# Shaping a minibinder against a TfoX/Sxy family protein

The starting design was a 67-residue minibinder that laid its helix and part of its sheet against a TfoX/Sxy family protein from Actinomycetes. Every structure and binding effect described here was computed, and none was measured.

The target: MATREEDVDHIRDQLAPLPVAVRRMFGGHALYLDGRVLGFVTDGVLCLKITSFNDPRLTEDLKGEAYTGSRQYWRITGDMWEDREWLQHVVGETAARVPTRAEGKRVVRGRSQRRR

The starting binder: QNVELELTAYEEYDEETGKVIRYYSIKIINGRELFTYDTPSEDEFEEALELALENYPDARYTYEEVN

Folding the sequences together gives this model.
Amino acid sequence: MATREEDVDHIRDQLAPLPVAVRRMFGGHALYLDGRVLGFVTDGVLCLKITSFNDPRLTEDLKGEAYTGSRQYWRITGDMWEDREWLQHVVGETAARVPTRAEGKRVVRGRSQRRR
Amino acid sequence: QNVELELTAYEEYDEETGKVIRYYSIKIINGRELFTYDTPSEDEFEEALELALENYPDARYTYEEVN
Repeated sequence: MATREEDVDHIRDQLAPLPVAVRRMFGGHALYLDGRVLGFVTDGVLCLKITSFNDPRLTEDLKGEAYTGSRQYWRITGDMWEDREWLQHVVGETAARVPTRAEGKRVVRGRSQRRR
Repeated sequence: QNVELELTAYEEYDEETGKVIRYYSIKIINGRELFTYDTPSEDEFEEALELALENYPDARYTYEEVN
């Protein structure tokens, strides 16, 4: 029997020795590598950011939301993450392609953007 | 759908300690409130905002500072 915490712990074990950091937020867990957000673990699914990296096992039917109304991710299930070598390969290639802070998106200021 | 982010900074007085604590709040709304997250840490707030925008990159949002 797996819970959200058990899934997160297991995924981190599968990714060792990659230094994946985890943060609980918004009813799930965010995953980081080298300070970059790779995706989320929610409801027993590893939702990995979609990048320019391609892999034969990352097929269109795996694309889906992590949270209601969210952008799409690769939805990786437990049977897939049990393949340690594949998982580490995909996560590593994803991390290499996640935008840096300099590519982070603009900030929209509400009231603080009014003329002072 | 139409996801909105409500961002707030506010202060609360803790009568037990006699200290004023500044908090930051993020609410994710899609017709109804989906999530809310509060923290006294500006760094944690900025990180939470980045995570929210990762999931909802087209969300419009406002930021209001209550002094």

In the middle of the binder's helix, Leu51 rested on a hydrophobic patch formed by target Met25, Ala30, Val37 and Phe40. Beside it, binder Ile28, Phe35 and Ala52 gathered around target Phe26. Binder Glu47 and Glu54 made salt bridges on either side, and the end of the helix and the following loop met the target loop running from Tyr67 to Tyr73.

Each mutant was built on the best design so far, which we will call the template.

## The helix and the loop that follows it

We begin with Tyr56Arg. This loop tyrosine hydrogen-bonded to the backbone of target Thr68 and lay against Gly69 and Ser70. Predicted affinity was lower, and the mutant could not be placed on the target with confidence. A flexible, charged chain was probably a poor substitute for a flat ring resting on backbone.

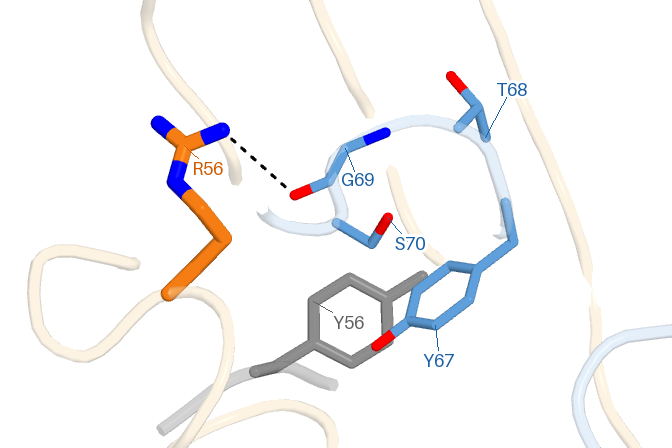
Tyr56Arg beside target Thr68, Gly69 and Ser70, with the old side chain in gray, the new one in orange and target residues in blue. Only one of the repeated predictions is pictured each time, with dashes for its possible hydrogen bonds; the text counts only contacts that most of the models share.

Leu34Met + Leu51Asn changed a strand residue that grazed target Thr68 and the leucine on the hydrophobic patch. The modelled interaction got weaker, and no reliable pose emerged. Burying a polar amide among nonpolar groups is costly, so Leu51Asn is the likelier cause, though it was not tested alone.

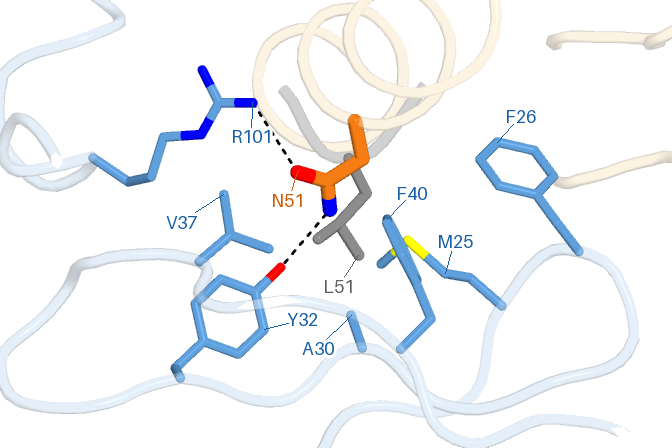
Leu51Asn among target Met25, Ala30, Val37 and Phe40.

Phe35Ala + Tyr56Phe altered the strand residue touching target Phe26 and Tyr67, along with the tyrosine bonded to target Thr68. This mutant was inferior by the score, and its placement was uncertain. Losing the ring at 35, the hydroxyl at 56, or both could account for that.

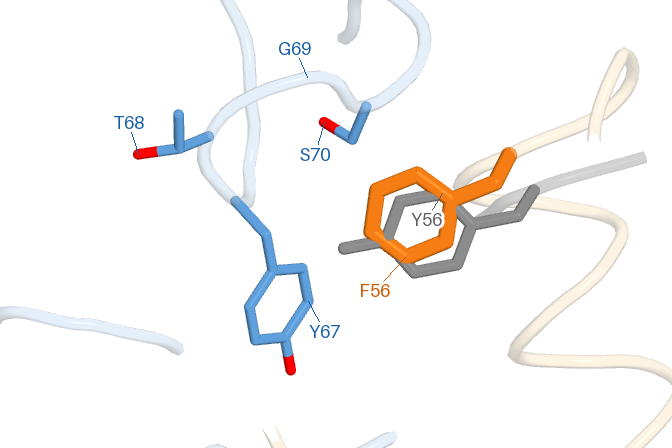
Tyr56Phe next to the target loop from Tyr67 to Ser70.

In Asn55Ile + Tyr56Lys, the same tyrosine changed with its neighbour. Binder Asn55 had touched target Phe40, Tyr67 and Ser70, hydrogen-bonded to Tyr73, and shared a backbone hydrogen bond with Arg71. Predicted affinity fell, with no dependable structure to inspect. Removing the tyrosine may have been enough, although isoleucine, which branches close to the backbone, may also have fitted poorly.

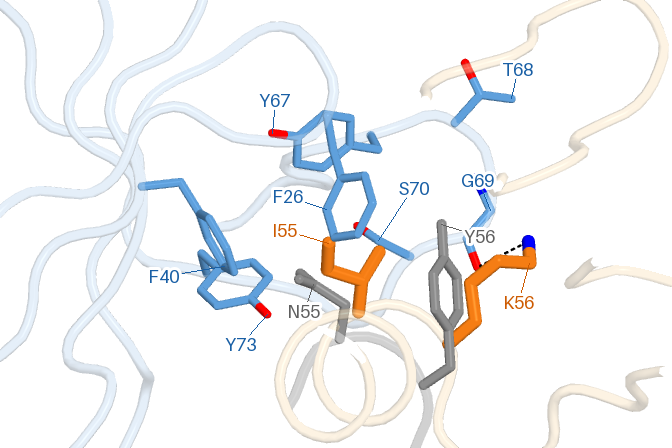
Asn55Ile + Tyr56Lys with target Phe40, Tyr67, Thr68 and Tyr73.

## The fourth strand and the charged rim

Tyr61Ala removed a ring on the binder's fourth strand that only brushed target Val108. Predicted affinity was about the same, so the starting design remained the template. The alanine made no lasting contact, the pose shifted, and binder Glu47 stopped packing against target Arg23. The ring apparently contributed little at this stage.

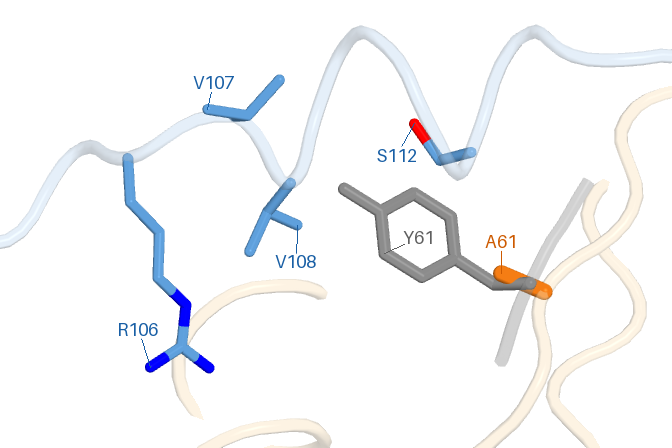
Tyr61Ala near target Val108 and Ser112.

Glu47Asp + Pro57Leu involved opposite ends of the interface. Binder Glu47 had paired with target Arg23 and hydrogen-bonded to Tyr32, while binder Pro57 leaned on target Arg71. The modelled interaction got far weaker, leaving no trustworthy pose. The shorter acid may have fallen short of its partners, or the loop may have needed proline's stiffness.

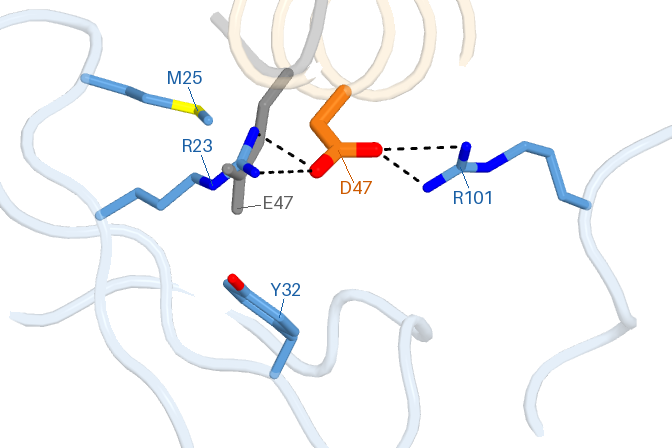
Glu47Asp with target Arg23, Met25, Tyr32 and Arg101.

Glu64Asp shortened a fourth-strand residue that had no steady partner on the target. The mutant was roughly level by the score and was not kept. In a shifted pose, the aspartate formed a salt bridge with target Arg116. That is the very end of the target chain, where an ion pair is probably exposed and worth little.

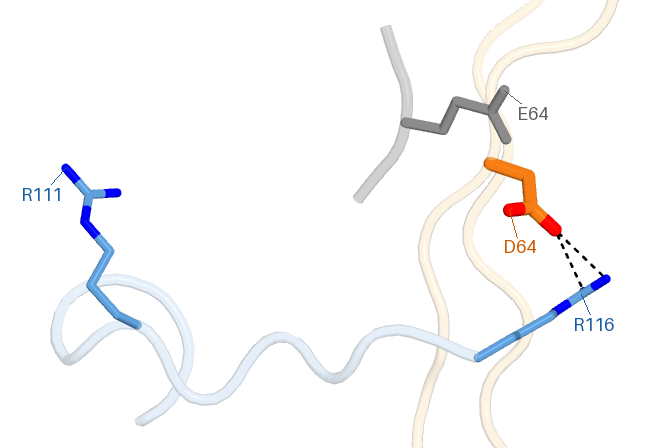
Glu64Asp with target Arg111 and Arg116.

Asn30Tyr + Glu44Asp changed a loop residue just reaching target Thr68 and a helix residue just reaching target Arg23. Predicted affinity was higher, and both edits entered the template. The pose shifted, with binder Tyr30 lying against Thr68 and binder Asp44 packing against Arg23 in a salt bridge. Two marginal contacts had become firmer, and either or both could explain the gain.

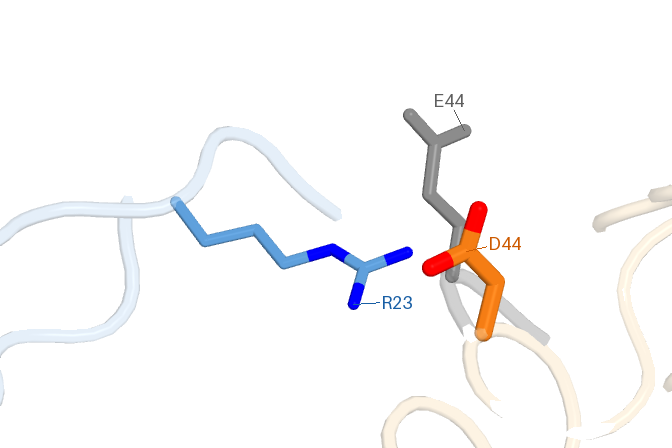
Glu44Asp beside target Arg23.

Next came Phe35Leu + Asp44Thr + Glu50Lys + Glu64Thr. In the template, Phe35 touched target Phe26 and Tyr67, Asp44 paired with target Arg23, and Glu50 paired with target Arg101 while touching Lys105. Binder Glu64 was free. The mutant proved inferior by the score. Its Leu35 kept only Phe26, Thr44 scarcely reached Arg23, and Lys50 and Thr64 had no stable partners. Binder Glu47 also lost its salt bridge to Arg23. Stripping acids from a face opposite basic residues plausibly hurt, as might the smaller side chain at 35.

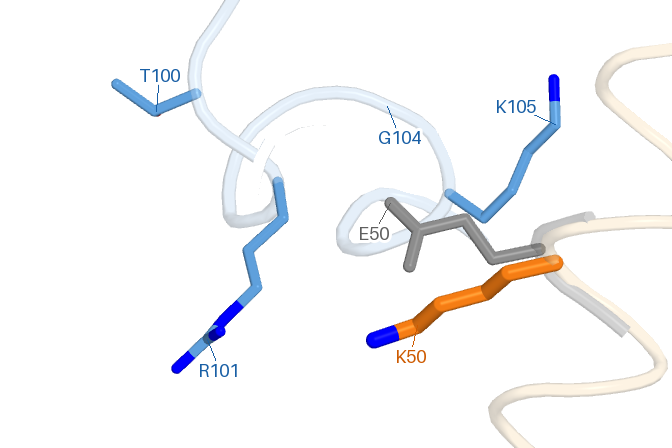
Glu50Lys near target Arg101 and Lys105.

Glu50Pro + Tyr61Glu + Glu64Asp + Glu65Met replaced the same partner of target Arg101, a tyrosine skimming target Val108 and Arg111, and two strand residues without steady contacts. Predicted affinity was far lower, and the binder had no convincing position. Proline within a helix is the natural suspect because it breaks backbone hydrogen bonding, but the four effects cannot be separated.

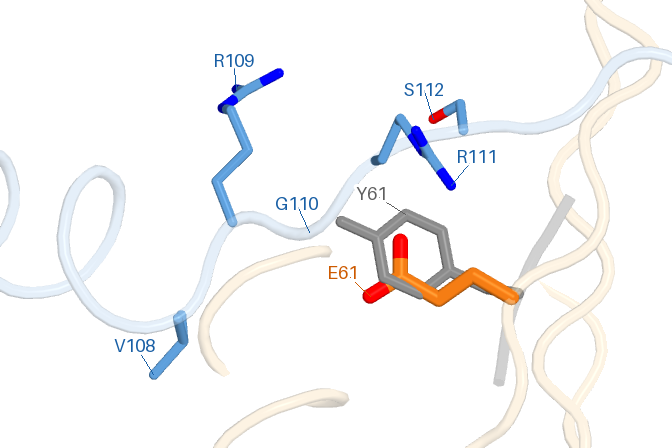
Tyr61Glu, laid onto the earlier design's pose, near target Val108, Arg111 and Ser112.

## Around the target's aromatic residues

Ile28Leu moved a single methyl branch on a second-strand residue that packed against target Phe26. The modelled interaction got weaker. The leucine held no steady contact with the target, which suggests that reaching this ring depended on shape as well as hydrophobicity.

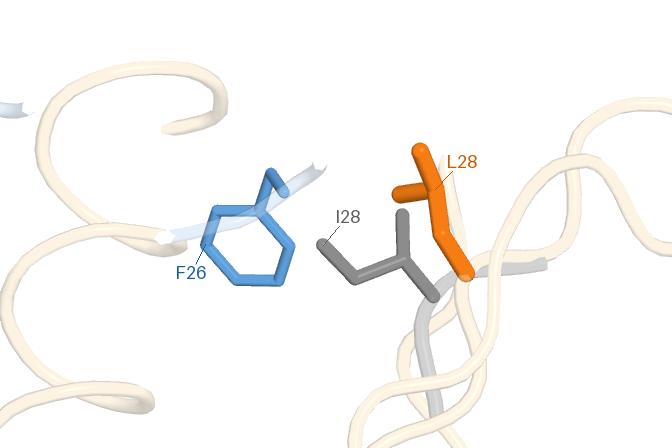
Ile28Leu beside target Phe26.

Asn55Leu replaced the amide that sat among target Phe40, Tyr67 and Ser70 and hydrogen-bonded to Tyr73. This mutant was superior by the score and became the template. Leucine kept those packing partners and the backbone bond to target Arg71, and now packed against Tyr73. Binder Glu54 gained contact with target Phe40 and a backbone hydrogen bond to Tyr73, although binder Glu47 lost contacts, including its bond to target Tyr32.

This largely aromatic site seems to prefer a nonpolar occupant, even at the price of a hydrogen bond. Isoleucine had been tried here only alongside the loss of binder Tyr56, which could have masked any benefit.

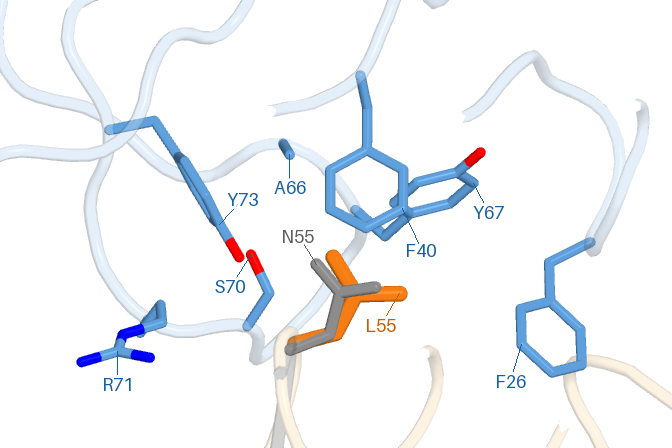
Asn55Leu among target Phe40, Tyr67, Ser70 and Tyr73.

Phe35Leu + Leu51Ile + Tyr56Gln + Glu65Tyr changed the ring on target Phe26 and Tyr67, the leucine on the hydrophobic patch, the tyrosine on the target loop, and a free strand position. The modelled interaction became much weaker, and no pose could be trusted. Disturbing three packing sites together probably removed too much of the fit.

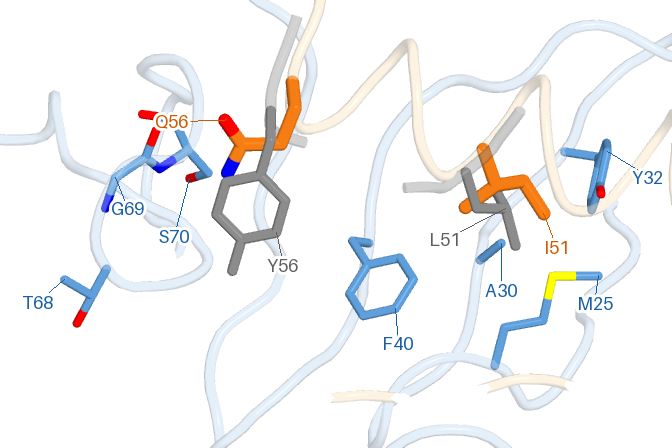
Leu51Ile + Tyr56Gln with target Met25, Phe40, Thr68 and Gly69.

## Along the flanks of the helix

Leu49Ile + Glu65Pro altered a helix residue resting on target Val108 and that same free strand position. Predicted affinity hardly moved, and the template stayed. Binder Ile49 only grazed Val108, while binder Glu47 regained its bond to target Tyr32 but lost a salt bridge to Arg101. These small changes may have offset one another.

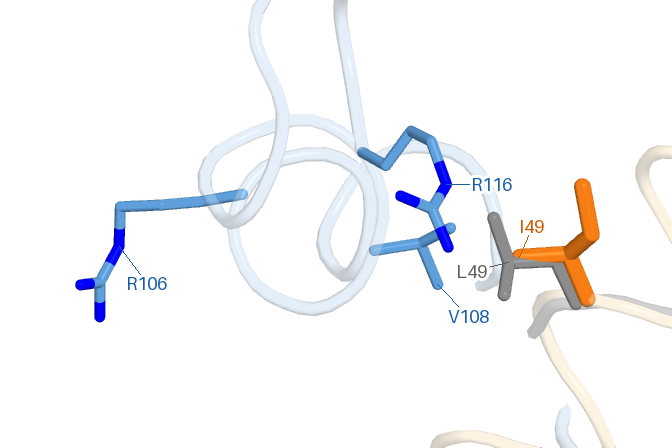
Leu49Ile near target Arg106, Val108 and Arg116.

Glu47Leu removed an acid that by now bridged target Arg23 and Arg101. The modelled interaction was essentially unchanged, and the edit was not carried forward. Leucine packed against both arginines, so contact with their hydrocarbon stems perhaps made up for the lost charge pairing.

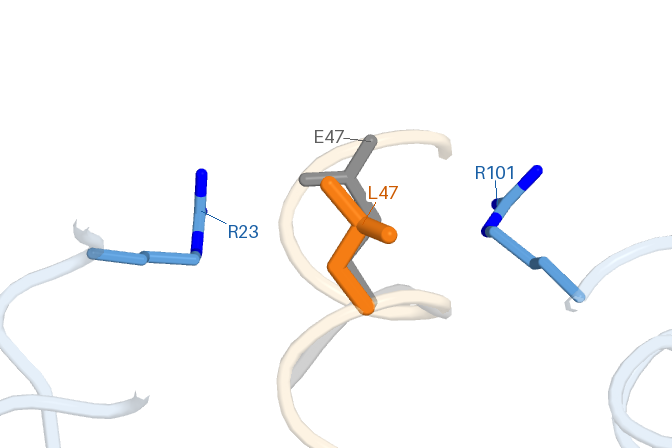
Glu47Leu with target Arg23 and Arg101.

Then came Asn2Glu + Leu49Val + Glu50Tyr + Leu55Met. Binder Asn2 had no steady contact, Leu49 touched target Val108, Glu50 paired with target Arg101, and Leu55 filled the aromatic site. Predicted affinity rose, and all four edits joined the template.

Binder Glu2 stayed free and Val49 still touched Val108. Binder Tyr50 packed against target Arg101 and Val37 and hydrogen-bonded to the Val37 backbone. Binder Met55 kept target Phe40, Tyr67 and the Arg71 backbone bond, trading Ser70 and Tyr73 for Phe26, which binder Ile26 now touched too. The tyrosine's new anchor and methionine's longer reach are plausible contributors, but neither was isolated.

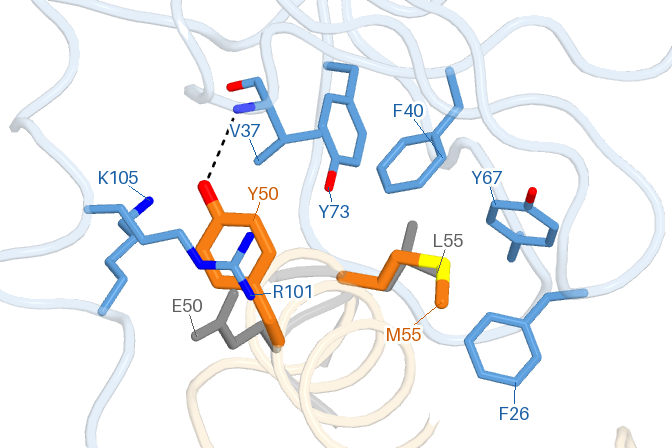
Leu55Met + Glu50Tyr with target Phe26, Val37, Phe40, Tyr67 and Arg101.

Ala48Ile + Tyr50Leu + Leu51Gln + Leu53Phe changed helix residues that touched, respectively, target Met25, Val37 and Arg101, the hydrophobic patch, and Arg111. The mutant was far inferior by the score and could not be reliably positioned. A polar amide at 51 was again a likely liability, possibly compounded by crowding at 48 and loss of the hydroxyl at 50.

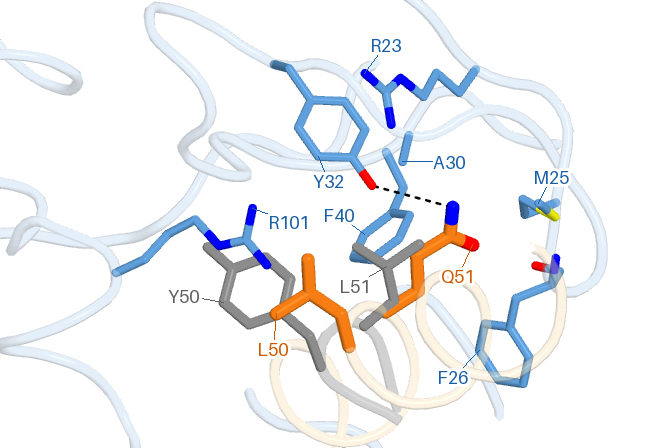
Leu51Gln + Tyr50Leu with target Met25, Ala30, Tyr32, Phe40 and Arg101.

Glu47Leu was then tried in the newer template, where the glutamate touched target Arg23, hydrogen-bonded to Tyr32 and formed a salt bridge with Arg101. The modelled interaction got weaker. Leucine packed against all three but could make neither polar bond, and binder Tyr50 lost its hydrogen bond to target Val37. An edit that had been neutral now carried a cost, perhaps because the glutamate had become part of a different polar network.

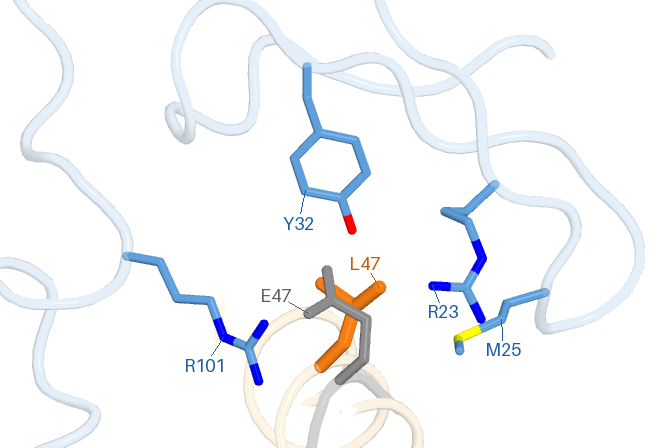
Glu47Leu among target Arg23, Met25, Tyr32 and Arg101.

## The whole interface

The best design carried Asn2Glu + Asn30Tyr + Glu44Asp + Leu49Val + Glu50Tyr + Asn55Met. Its predicted affinity was far higher than that of the starting design, and its interface was modelled with confidence.

Its sequence: QEVELELTAYEEYDEETGKVIRYYSIKIIYGRELFTYDTPSEDDFEEAVYLALEMYPDARYTYEEVN

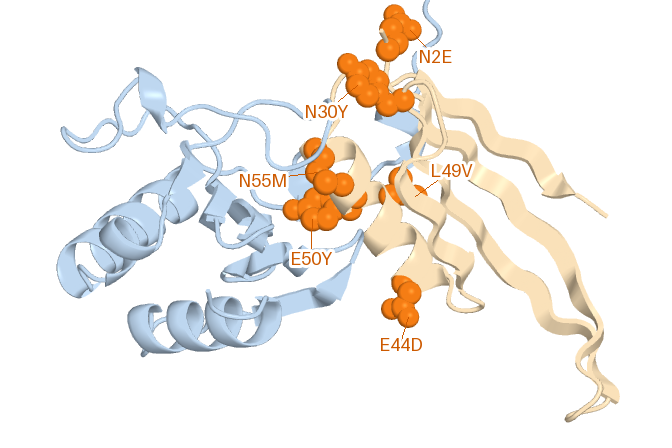
The final complex, with the target in pale blue, the binder in pale orange and the side chains that differ from the start as orange spheres.

The predictions favored a well-fitted hydrophobic centre. That meant binder Leu51 on the patch around target Met25 and Phe40, binder Ile28 and Phe35 on target Phe26, and leucine or methionine at binder position 55 among the target's aromatic rings. Beside this centre, they favored Tyr56 lying along the target loop and bonding to its backbone. Single edits support the preferences at 28 and 56 and for leucine at 55, while the case for 35, 51 and methionine at 55 rests on combined edits.

At the rim, the favored binder offered acids at 44 and 47 to target Arg23 and Arg101, and tyrosines at 30 and 50 to target Thr68 and Val37. Binder Glu54 paired with target Lys49 and Arg71 but was never varied, and single edits on the fourth strand made little difference.

The predictions argue against replacing Tyr56 or reshaping Ile28 and, less directly, against a polar residue at 51, a smaller one at 35, proline within the helix, or positive charge facing the target's arginines.